Substitutions in a nanobody against a Patescibacteria nucleotidyltransferase family protein

The starting design is a nanobody (VHH) that sets its three CDRs and part of its framework against a mostly helical patch of the target, a nucleotidyltransferase family protein from the Patescibacteria group. All structures and binding effects described here are computed predictions, not measurements. Residues are numbered sequentially along each chain, not by an antibody scheme.

Target sequence: MSKEKLKKSIRQAIEQDPHKQDILKVSLFGSYAYGQPKPDSDVDILIEFDPKSVVGFFKLFDIKDNFEKHLEKKVDLVTPEQLSQYFRDKVLQKAEKIYERR

Starting nanobody: EVQLVESGGGLVQTGDSLRLSCAASGSTSGISKMAWFRQAPGKQRELVARVNSGLTTKYADFAKVRFTISRDTAKQTVYLQMSSLRPEDTAVYYCAVYQGDIDYWGQGTQVTVSS

Target F58 is surrounded by binder K33, A35, F37, R50, A96, Y98 and D103. The binder's framework also covers target F57 with F37, R45 and W105, and target F61 with F37 and L47. Binder D103 lies against target G56 and hydrogen-bonds to the backbone of target F57 and F58. Salt bridges join binder K33 and R50 to target D62, binder K58 to target D65, binder D61 to target K74, and binder D101 to target K59. The starting design is the initial running best, and each variant is made from and compared with the running best. All substitutions are in the binder.

N52->T/K58->R gives higher predicted affinity. In CDR2, position 52 has no steady target contact as either residue. Arginine at 58 keeps the salt bridge to target D65 and now rests against target F61. Its broad guanidinium group may suit a spot where an acid adjoins an aromatic ring, though the substitutions are not tested separately. Both carry forward into the new running best.

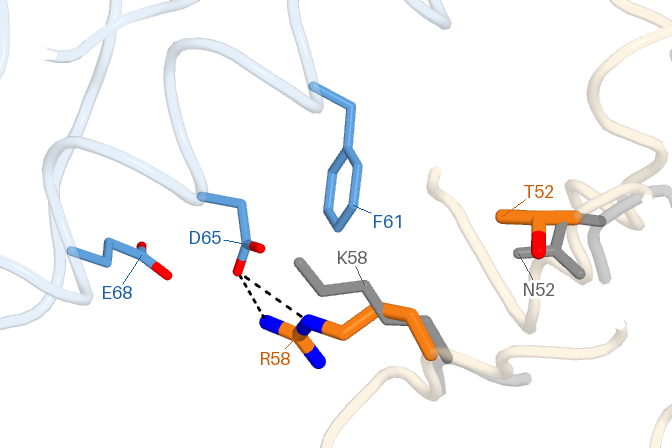
K58->R and N52->T near target F61, D65 and E68, with old side chains gray, new ones orange and target residues blue. Each close-up shows one of several predicted models, with close polar atoms joined by dashes; a bond that most other predictions lack is treated as absent in the text.

With D101->Y/D103->A, the modelled interface deteriorates sharply, and the nanobody can no longer be placed reliably. These CDR3 aspartates supplied the salt bridge to target K59 and the hydrogen bonds to the target backbone. Tyrosine has no charge and alanine's side chain cannot accept a hydrogen bond, so either loss could matter.

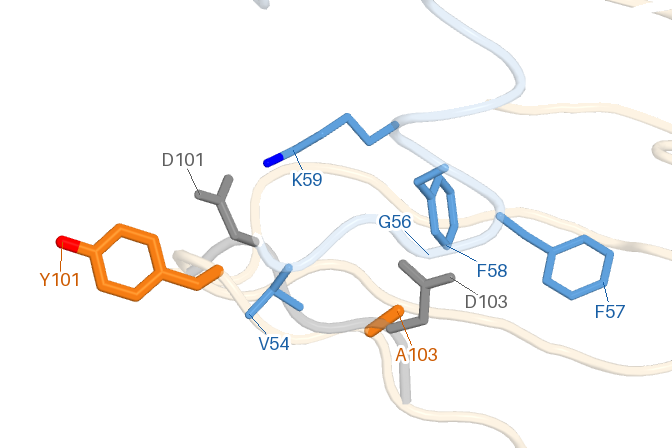
D101->Y and D103->A laid onto the earlier pose, with target G56, F57, F58 and K59.

D101->E/D103->Q makes predicted affinity much lower, again without a dependable binding mode. Glutamate keeps the charge and glutamine can still hydrogen-bond, but each is a carbon longer than aspartate. The contacts with target K59 and the backbone may need a short reach, or a charge at binder 103.

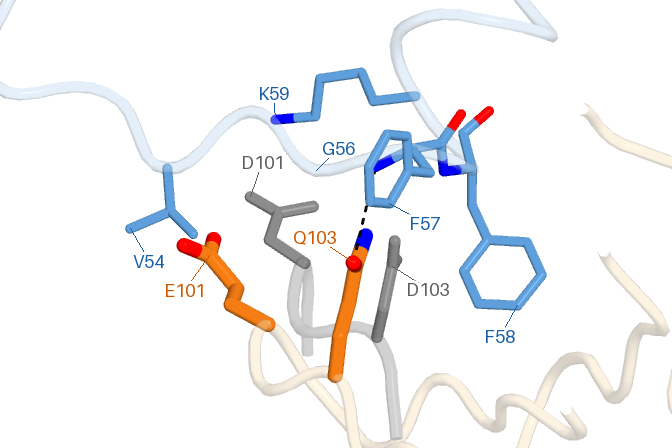
D101->E and D103->Q beside target G56, F57, F58 and K59.

The modelled interface deteriorates severely under V97->P/D103->S, leaving the pose uncertain. Binder V97 only grazed target F58, but proline could distort the base of CDR3. Serine, short and neutral, is probably a poor stand-in for the carboxylate that held the target backbone.

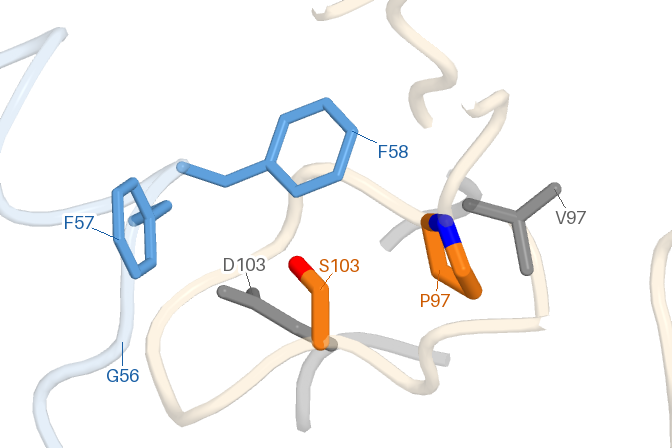
V97->P and D103->S laid onto the earlier pose, with target G56, F57 and F58.

For A96->S/Y98->M, predicted affinity is lower. Both CDR3 positions still touch target F58, and contacts appear between binder R50 and target F58 and between binder D101 and target V54. The contacts alone do not explain the decline. A hydroxyl beside the phenyl ring, or a flexible chain replacing tyrosine, may simply fit less well.

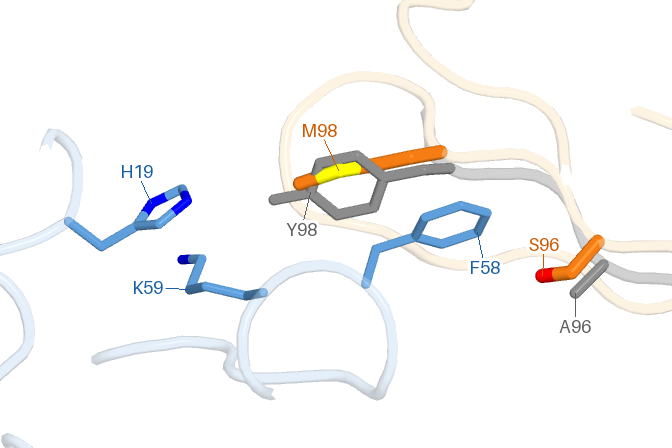
A96->S and Y98->M near target H19, F58 and K59.

R58->I/Y98->D brings a steep fall in predicted affinity, and no trustworthy pose emerges. Isoleucine cannot keep the salt bridge to target D65, while aspartate puts a charge where binder Y98 lay against target F58. Both the polar rim and the hydrophobic center plausibly suffer.

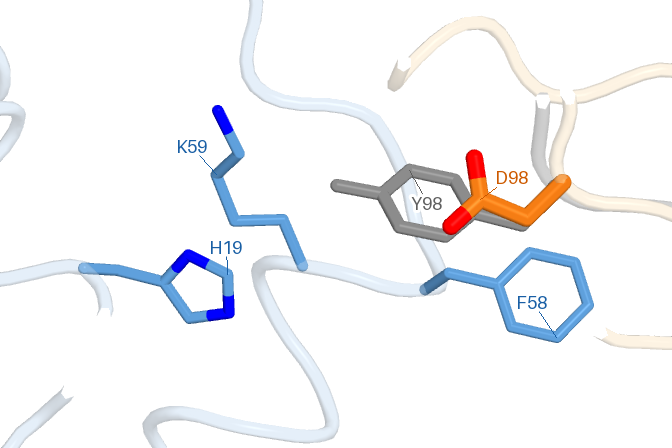
Y98->D near target H19, F58 and K59.

A35->V/Y98->I also makes the modelled interface deteriorate badly, with no reliable placement. Both original residues touched target F58, and both replacements are hydrophobic, so the trouble is probably shape. Valine adds bulk at CDR1 position 35, and branched isoleucine lacks the flat face of tyrosine.

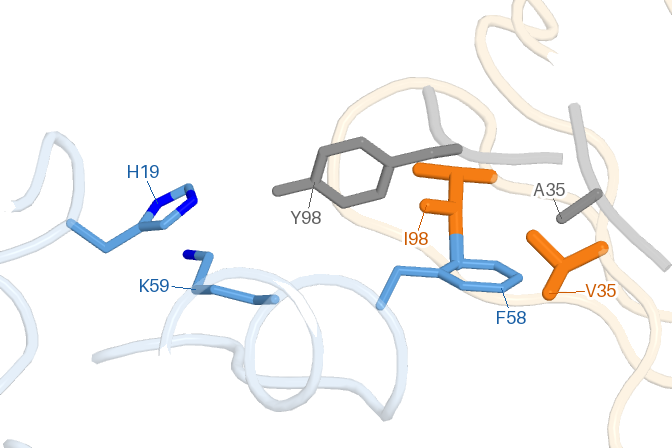
A35->V and Y98->I near target H19, F58 and K59.

With M34->Q/A96->L, the modelled interface improves. Position 34 only brushes target F58 before and after, while leucine at 96 offers that ring more hydrophobic surface than alanine did. Binder R50 trades its salt bridge with target D62 for one with D65 and comes against target F61. Binder F37 loses target F58, and binder R45 loses target F57. Neither substitution can be credited alone for the gain, and both enter the running best.

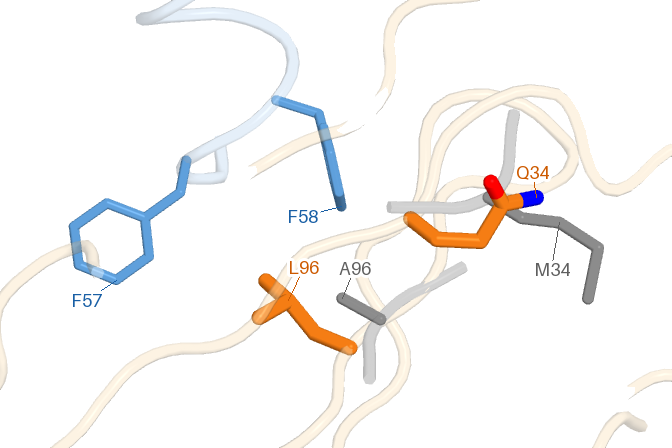
M34->Q and A96->L beside target F57 and F58.

Predicted affinity is far lower for A35->T/R58->I/L96->Y, whose binding mode is unresolved. Binder R58, which by now pairs with both target D65 and E68, gives way to an uncharged side chain. Threonine and tyrosine also add bulk and hydroxyl groups around target F58, possibly crowding it.

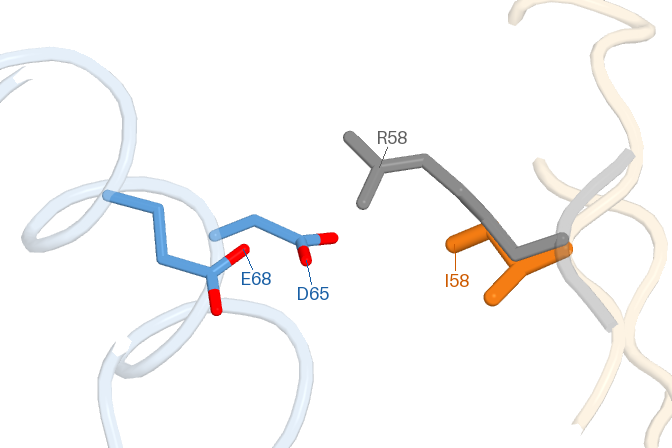
R58->I laid onto the earlier pose, with target D65 and E68.

Y98->R/D101->Q lowers predicted affinity greatly. Arginine still reaches target F58, but glutamine at 101 loses the contact with target K59 and finds no steady partner. Binder D103, though unchanged, loses its contact with target G56 and its hydrogen bond to the F57 backbone. Making CDR3 more positive beside a target lysine may unsettle the loop.

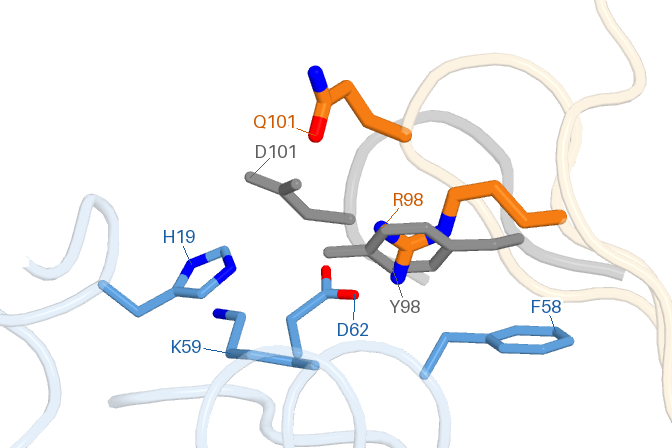
Y98->R and D101->Q near target F58, K59 and D62.

Under Y98->F/D103->L, the modelled interface deteriorates drastically and the pose becomes unreliable. Phenylalanine keeps a ring available for target F58, whereas leucine cannot accept hydrogen bonds from the target backbone. That makes position 103 the likelier cause, although the tyrosine hydroxyl may matter too.

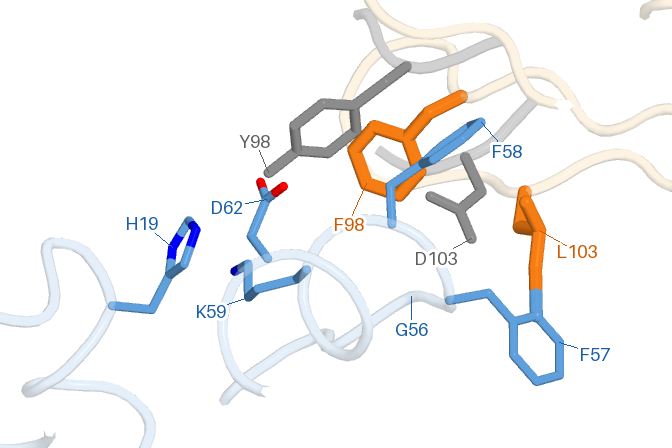
Y98->F and D103->L near target G56, F57, F58 and K59.

V97->I/Y98->V yields much lower predicted affinity and no convincing placement. The change at 97 is modest and affects a residue with only a marginal target contact. Valine at 98 is probably too short to cover target F58 as tyrosine did.

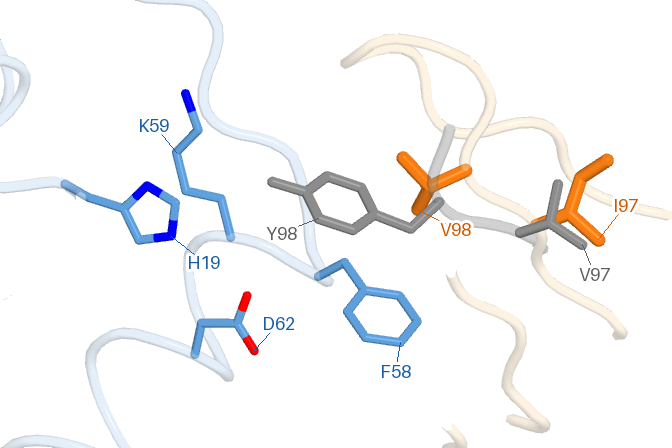
V97->I and Y98->V near target F58, K59 and D62.

The modelled interface deteriorates heavily with K33->I/I102->D/D103->Q, and the nanobody's position is left in doubt. Isoleucine at 33 cannot pair with target D62, aspartate at 102 replaces a hydrophobic contact with target V54, and glutamine again displaces the aspartate that bound the target backbone. Any of these could contribute.

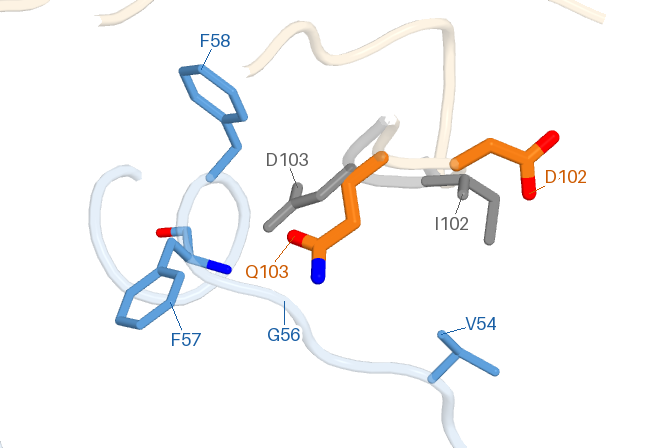
I102->D and D103->Q laid onto the earlier pose, with target V54, G56, F57 and F58.

R50->W/D103->V leaves predicted affinity far lower, without a credible pose. Binder R50 lay against target F61 and paired with target D65, and bulky, neutral tryptophan cannot make that salt bridge. Valine at 103 has no side-chain acceptor for the target backbone.

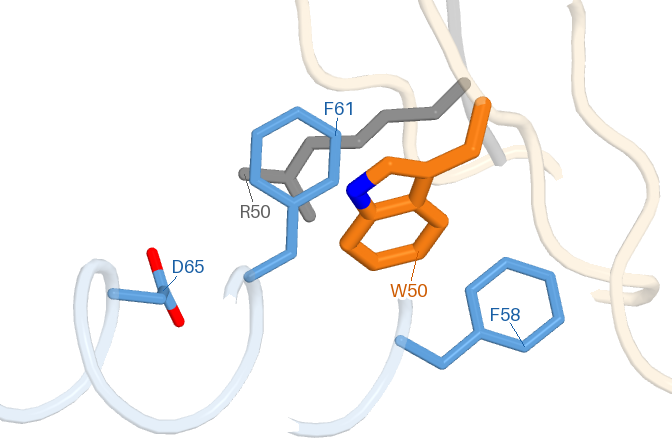
R50->W beside target F58, F61 and D65.

For K33->Q/R58->K/L96->A, predicted affinity is higher. Glutamine at 33 stays against target F58 and replaces the salt bridge to target D62 with a hydrogen bond. Binder R50 regains its own salt bridge to D62, perhaps because a neighboring lysine no longer competes for that acid. Lysine at 58 keeps target D65 but not E68, and alanine at 96 still touches target F58. These two reversions suggest that arginine and leucine are not essential, though no substitution is isolated. All three pass into the running best.

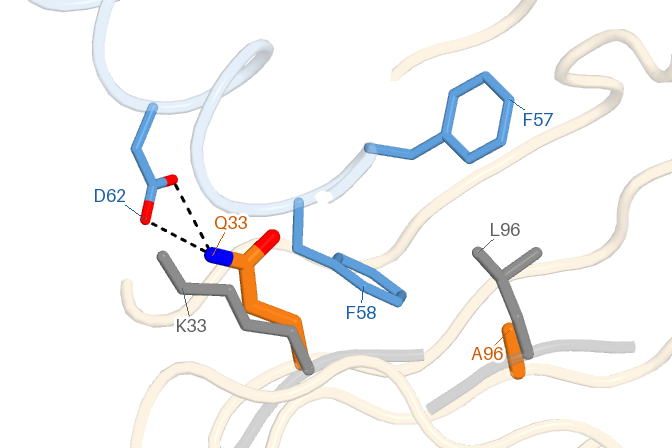
K33->Q and L96->A near target F57, F58 and D62.

A35->L/A96->Y causes a large deterioration in the modelled interface, and no pose can be trusted. Both alanines touched target F58. Enlarging them together probably fills the space that the ring needs.

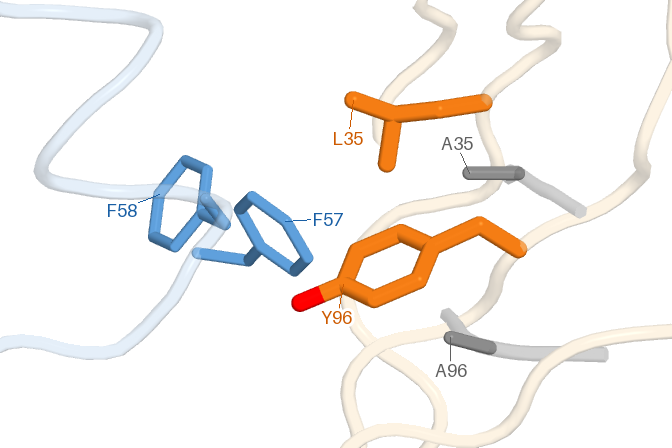
A35->L and A96->Y beside target F57 and F58.

The best design overall is the K33->Q/R58->K/L96->A variant, which differs from the start by K33->Q/M34->Q/N52->T. Its predicted affinity is much higher than the starting design's, and its interface is modelled with confidence.

Final nanobody: EVQLVESGGGLVQTGDSLRLSCAASGSTSGISQQAWFRQAPGKQRELVARVTSGLTTKYADFAKVRFTISRDTAKQTVYLQMSSLRPEDTAVYYCAVYQGDIDYWGQGTQVTVSS

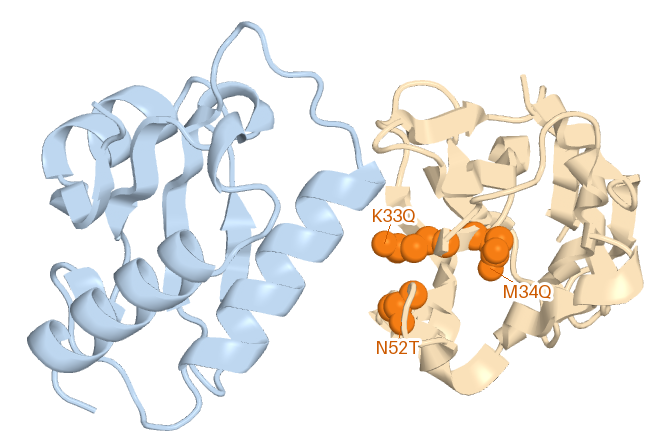
The final complex, with the target pale blue, the binder pale orange and side chains that differ from the start as orange spheres.

The predictions favor a binder that encloses target F58 without crowding it. That means alanine at binder 35, alanine or leucine at 96, and tyrosine at 98, with framework F37, L47 and W105 covering target F57 and F61, and binder I102 against target V54. They also favor aspartate at binder 103 to meet the target backbone, and aspartate at 101 beside target K59. Target D62 and D65 are best served by arginine at binder 50, lysine or arginine at 58, and a hydrogen-bonding residue such as glutamine at 33.

The changes to avoid are replacing binder D103 or Y98, enlarging A35, putting tyrosine at 96, and placing hydrophobic residues opposite the target's acids. Every variant containing one of these has lower predicted affinity, though each also carries another substitution, so the individual preferences remain inferences.